Interviewer: The target is a GatB/YqeY domain-containing protein from the unclassified Parcubacteria group.

Target sequence: MSLKQKIQEDLNSALKARENLKRVVLSSLLSAIHNKEIEKRTIQKLQEAAELTDEEIIKVIQTEIKKRKQAIELYEKGNRPELAKKEKEEMDILLKYILI

Starting binder: DEEKEEFRKVIIQDIVDTIDEIIFIYNLMKKNAKSGEEAKKYLKSLDRLFDRLIVFINELKQV

Computed backbone of the complex, before any changes:
């Protein structure tokens, strides 16, 4: 089973279980993966969608983690620690996919 | 039905929260960024938040 399939299955489970934070994180991650697949198709001049390899998906996840680290810095600078905490919780969900 | 209406309310709250974050980051950028280079981290954060907003709008359309 590909990493993309695992992420999709986890999103489907989060929807059924009403796990809102996981839904938000995984739907955003799948959107980022989709955008990279469109970009890959364009660069490689393919007529159909170019699926990302698991290695390419790990790079997308790492970029998404970096974005959340940067957001934490901004929210702390602006004295919004509750928003920084939310970003950390989102980052923890993403980390589970690259620590396995 | 009642289950769908509850999910709609959750998505709408996600949208409202995201708009609040956009406004906050935008105002923080205007206050603190003195150059285009300094603005880049704020613009990247805004870009992420707009992408998230698009996801929520698409989810709302499915409910």
């Amino acid at each position: 089973m590909s990493l993309k399939q695992k992420i999709q299955e986890d999103l489907n489970s989060a929807l059924k279980a009403r796990e809102n934070l996981k839904r938000v994180v995984l739907s955003s991650l799948l959107s980022a993966i989709h955008n990279k697949e469109i970009e890959k198709r364009t660069i490689q001049k393919l007529q159909e969608a170019a699926e990302l390899t698991d290695e390419e998906i790990i790079k997308v996840i790492q970029t998404e983690i970096k974005k959340r680290k940067q957001a934490i810095e901004l929210y702390e600078k602006g004295n919004r620690p509750e928003l920084a905490k939310k970003e950390k919780e989102e980052m923890d969900i993403l980390l589970k996919y690259i620590l396995i | 039905d009642e289950e769908k209406e509850e999910f709609r309310k959750v998505i709408i709250q996600d949208i409202v929260d995201t708009i609040d974050e956009i406004i906050f980051i935008y105002n923080l950028m205007k206050k603190n960024a003195k150059s285009g280079e300094e603005a880049k981290k704020y613009l990247k954060s805004l870009d992420r938040l707009f992408d998230r907003l698009i996801v929520f709008i698409n989810e709302l359309k499915q409910v």

Designer: All structures and outcomes here are computed predictions, and real binding may differ.

Interviewer: The first trial changes binder F to E at position 7, where the ring rests against target L15 and R23. Would that be a predicted step backward?

Designer: Yes, a large one. E7 makes no lasting contact. Despite the arginine nearby, a charged group may be unwelcome beside the hydrophobic L15.

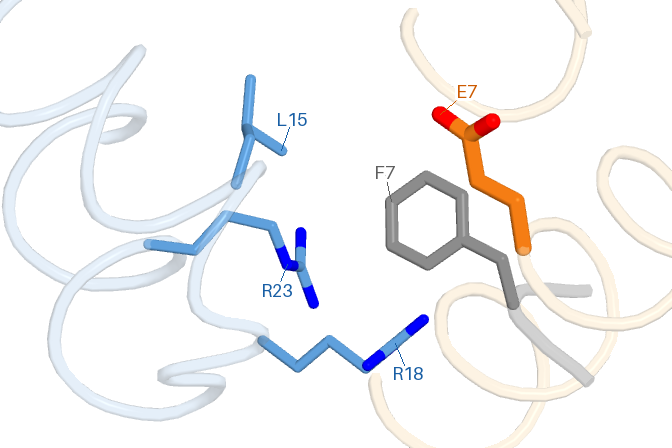
F to E at position 7 near target L15, R18 and R23, with the old side chain gray, the new one orange and target residues blue. The close-ups each come from a single predicted structure, whose polar contacts are dashed; some don't hold up in repeat predictions, and the text doesn't count them.

Interviewer: Binder E59 forms a salt bridge with target R23. Rate E to D at position 59: helps, hurts or neutral?

Designer: It hurts, in the prediction. The bridge survives, but binder V55 loses touch with target S27. The shorter acid may reach R23 only by shifting the helix.

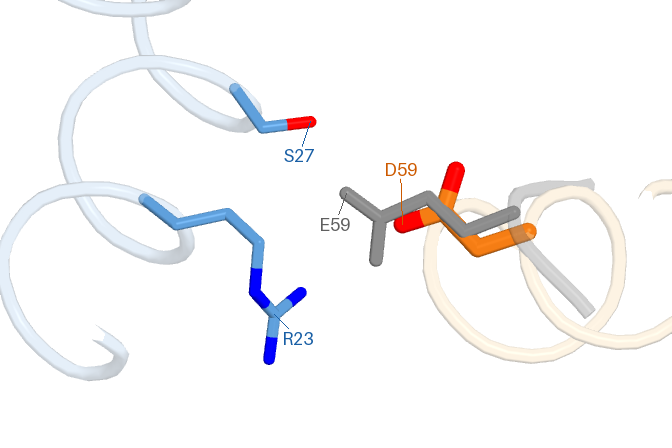
E to D at position 59, with target R23 and S27.

Interviewer: Gain, loss or no change from F to L at position 7, replacing the ring against target L15 and R23?

Designer: No real change is predicted, so the parent stays. L7 only grazes R23, which suggests the ring's packing is dispensable.

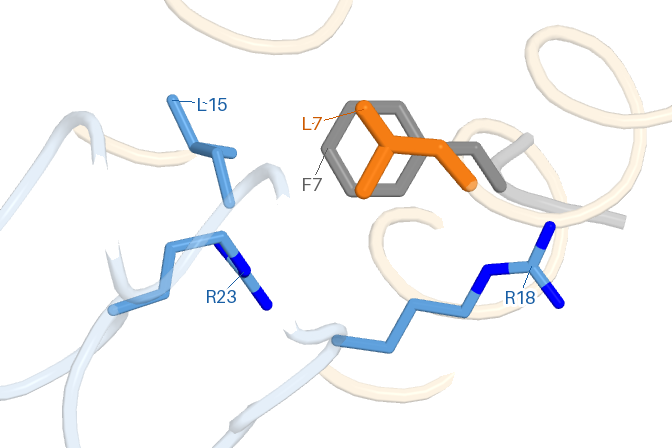
F to L at position 7, with target L15, R18 and R23.

Interviewer: Next come D to A at position 47 and R to K at position 52. D47 has no stable contact. R52 touches target V24 and pairs with E90, but lies near the positive R68. Which way does predicted binding move?

Designer: Upward, and this becomes the parent. A47 makes no contact either, while K52 keeps only the E90 bridge. Less repulsion from R68 is conceivable, but neither mutation can be credited alone.

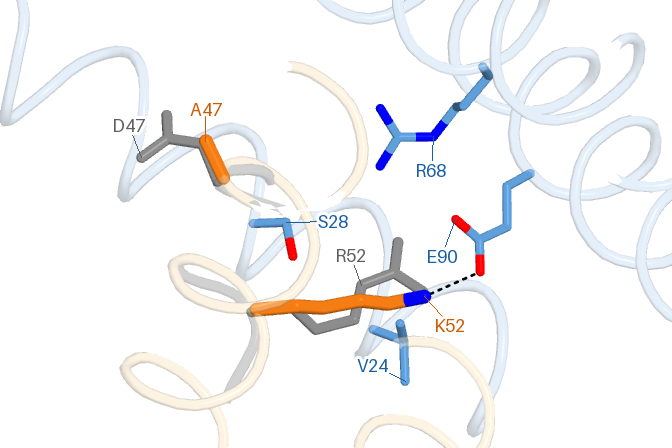
R to K at position 52 and D to A at position 47, with target V24, S28, R68 and E90.

Interviewer: Binder E21 hydrogen-bonds to target Y75 and touches L83, close to the negative E87. Would E to F at position 21 bind less well than the parent?

Designer: Yes, far less well in the model. F21 keeps only L83, and binder L28 and N32 lose target G78 and K77. The bulky ring probably displaces this helix.

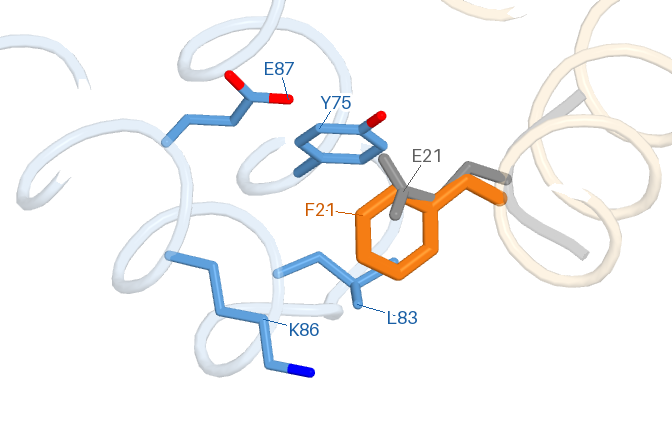
E to F at position 21, with target Y75, L83, K86 and E87.

Interviewer: Now D to R at position 17 with Y to M at position 42. D17 skims target K86, while Y42 lies against L74 and hydrogen-bonds to K77. A step backward?

Designer: Yes, predicted binding worsens sharply. R17 still skims K86, and M42 scarcely reaches L74. Binder V10 gains target N20, but binder L28, N32 and K41 all lose contacts. Losing the tyrosine may loosen this patch, though R17 could share the blame.

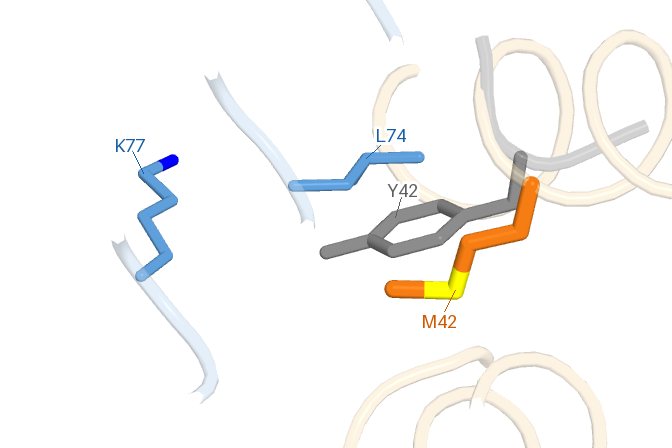
Y to M at position 42, with target L74 and K77.

Interviewer: Binder S45 brushes target A71 and L74. How do you rate S to V at position 45?

Designer: It helps predicted binding and is carried forward. V45 nestles against target Q70, A71 and L74, while binder V10 and E59 gain packing on target N20 and R23. Valine likely fills a hydrophobic space that serine leaves open.

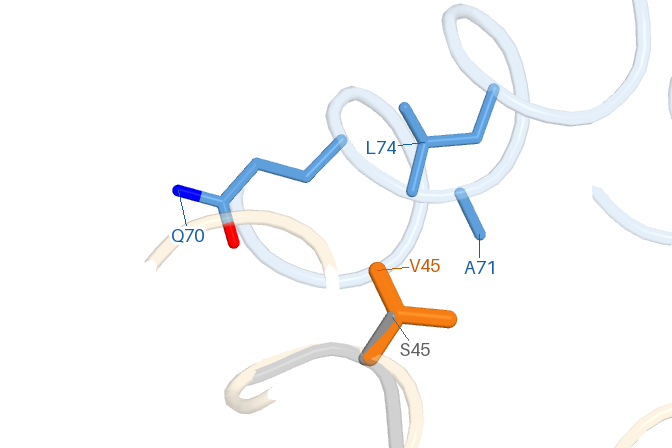
S to V at position 45, with target Q70, A71 and L74.

Interviewer: Binder R48 touches target K67 and bridges to E87, but sits near R68. Gain, loss or no change from R to Y at position 48?

Designer: A predicted gain, giving a new parent. Y48 fits against target K67, R68, A71 and E87, hydrogen-bonding to R68 and E87. Binder K52 picks up the E87 bridge, although binder E59 loses its packing on R23. A neutral ring with a hydroxyl seems to suit these mixed charges.

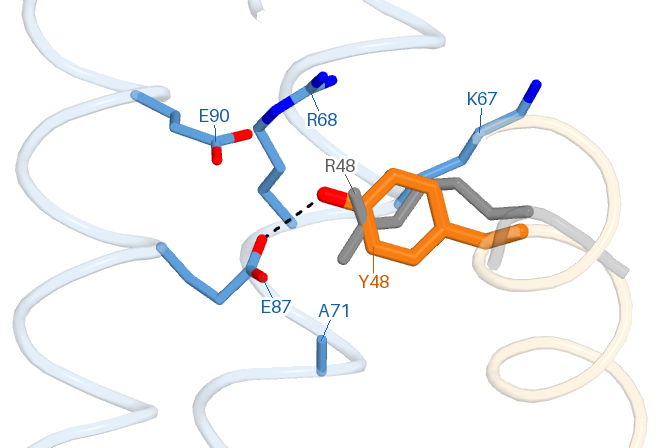
R to Y at position 48, with target K67, R68, A71, E87 and E90.

Interviewer: In this parent, E21 contacts target Y75 and L83 and bridges to K86. Which direction does E to D at position 21 take binding?

Designer: Neither, as predicted, so E21 stays. D21 retains only L83. The lost polar bonds appear expendable, which points to bulk as phenylalanine's problem.

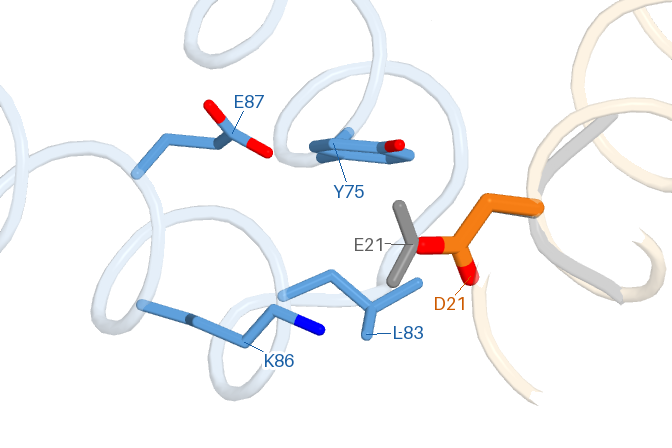
E to D at position 21, with target Y75, L83, K86 and E87.

Interviewer: Binder K52 pairs with target E87 and E90. Would K back to R at position 52 bind less well?

Designer: No, about as well in the model, and K52 stays. R52 keeps the E90 bridge but approaches target R68 and K86. Either base seems adequate, so the earlier double mutation's gain remains unexplained.

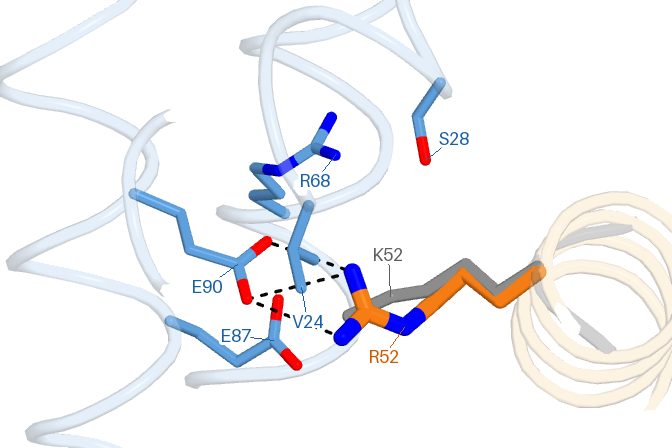
K to R at position 52, with target V24, S28, R68, E87 and E90.

Interviewer: Binder I25 leans on target L74 and Y75. Would I to L at position 25 be a setback?

Designer: No, the prediction is more like standing still, and I25 stays. L25 holds only Y75, binder K41 loses L74, and binder Y42 loses its bond to target K77. That bond alone is apparently not essential.

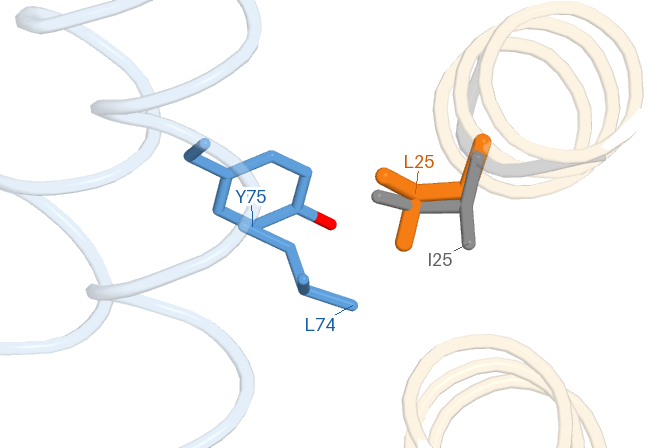
I to L at position 25, with target L74 and Y75.

Interviewer: Rate F to Y at position 7 with V to A at position 55. F7 now touches target L15, R18 and R23, and V55 touches S27.

Designer: The pair hurts predicted binding. Y7 keeps only R23, A55 loses contact, and binder E59 loses its hydrogen bond to S27. Losing hold of S27 may matter, but the two effects cannot be separated.

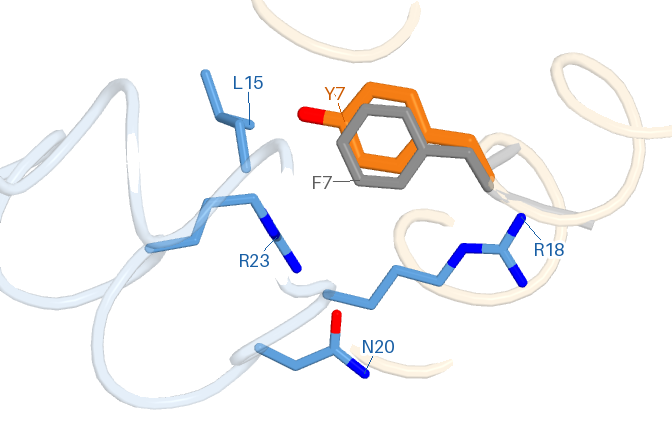
F to Y at position 7, with target L15, R18, N20 and R23.

Interviewer: Take F to H at position 7, at that same site, with F to V at position 56, which rests on target V24. Gain, loss or no change?

Designer: No predicted change, so neither is kept. H7 glances off L15 and R23, while V56 still reaches V24. Binder D14 and Y48 gain hydrogen bonds to target N20 and E90, and binder K52 gains V24, perhaps compensating.

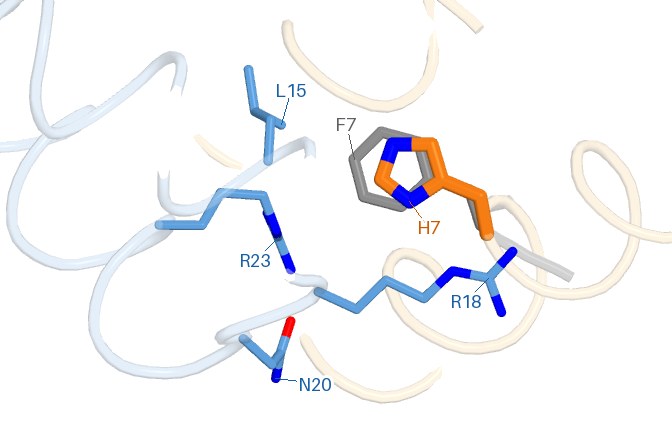
F to H at position 7, with target L15, R18, N20 and R23.

Interviewer: Binder E3 makes a salt bridge with target R18. Where does E to D at position 3 send binding?

Designer: Predicted binding stays level, and E3 remains. D3 hardly reaches R18, so this bridge probably contributes little.

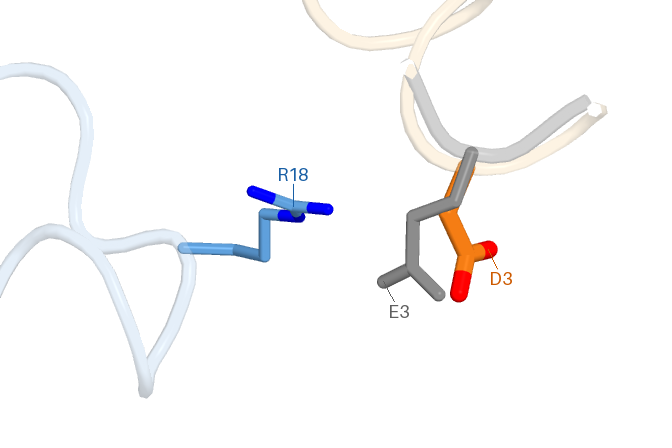
E to D at position 3, with target R18.

Interviewer: Consider F to Q at position 7 with V to H at position 55, replacing contacts with target L15, R18, R23 and S27. Would it bind less well?

Designer: No, it is expected to bind about as well, and the parent stands. Q7 has no lasting contact, while H55 presses against target S27 and S28, hydrogen-bonding to S27 and the backbone of S28. That may offset a loss at position 7, or neutral glutamine may simply be tolerated where glutamate is not.

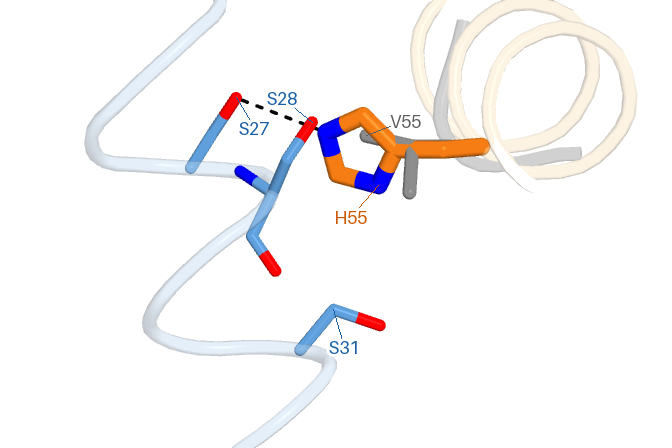
V to H at position 55, with target S27, S28 and S31.

Interviewer: Binder F24 covers target Y75, G78 and R80. Is F to L at position 24 a step backward?

Designer: No, the prediction holds steady, and F24 stays. L24 keeps Y75 and R80, though binder K41 loses target L74. A smaller hydrophobic side chain seems sufficient.

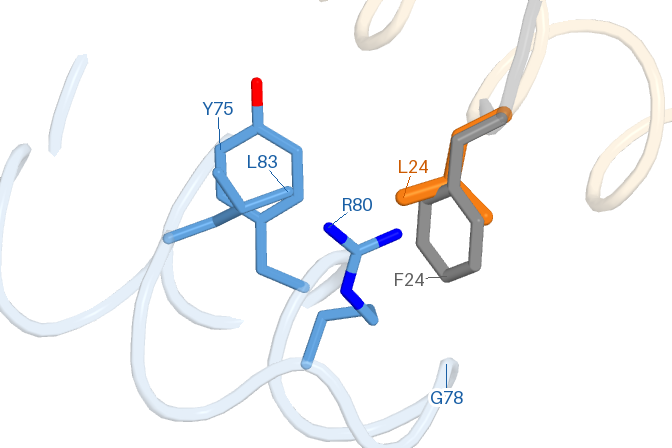
F to L at position 24, with target Y75, G78, R80 and L83.

Interviewer: Which design comes out best?

Designer: The one carrying V45, A47, Y48 and K52. It is predicted to bind far better than the starting design, with a confidently modelled interface.

Final binder: DEEKEEFRKVIIQDIVDTIDEIIFIYNLMKKNAKSGEEAKKYLKVLAYLFDKLIVFINELKQV

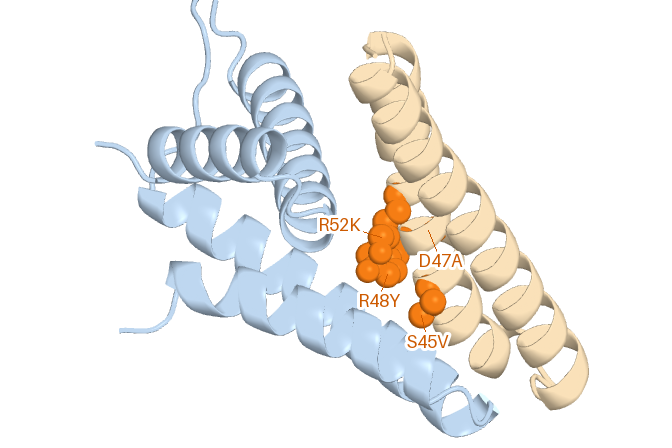
The final complex, with the target pale blue, the binder pale orange and side chains that differ from the start as orange spheres.

Interviewer: What does this target want from a binder?

Designer: The predictions favor hydrophobic cover over target A71, L74 and Y75, supplied by binder positions 24, 25, 28, 42 and 45. Valine beats serine at 45, and leucine is tolerated at 24 and 25. They favor tyrosine at 48, between target R68 and E87, and either lysine or arginine at 52, facing E90. Around target R23 and S27, they favor glutamate at 59 and probably a side chain at 55 large enough to reach S27. Position 7 accepts phenylalanine or leucine, and position 21 either acid.

They argue against glutamate at 7, a bulky ring at 21 and aspartate at 59, and against pairing R17 with M42 or Y7 with A55.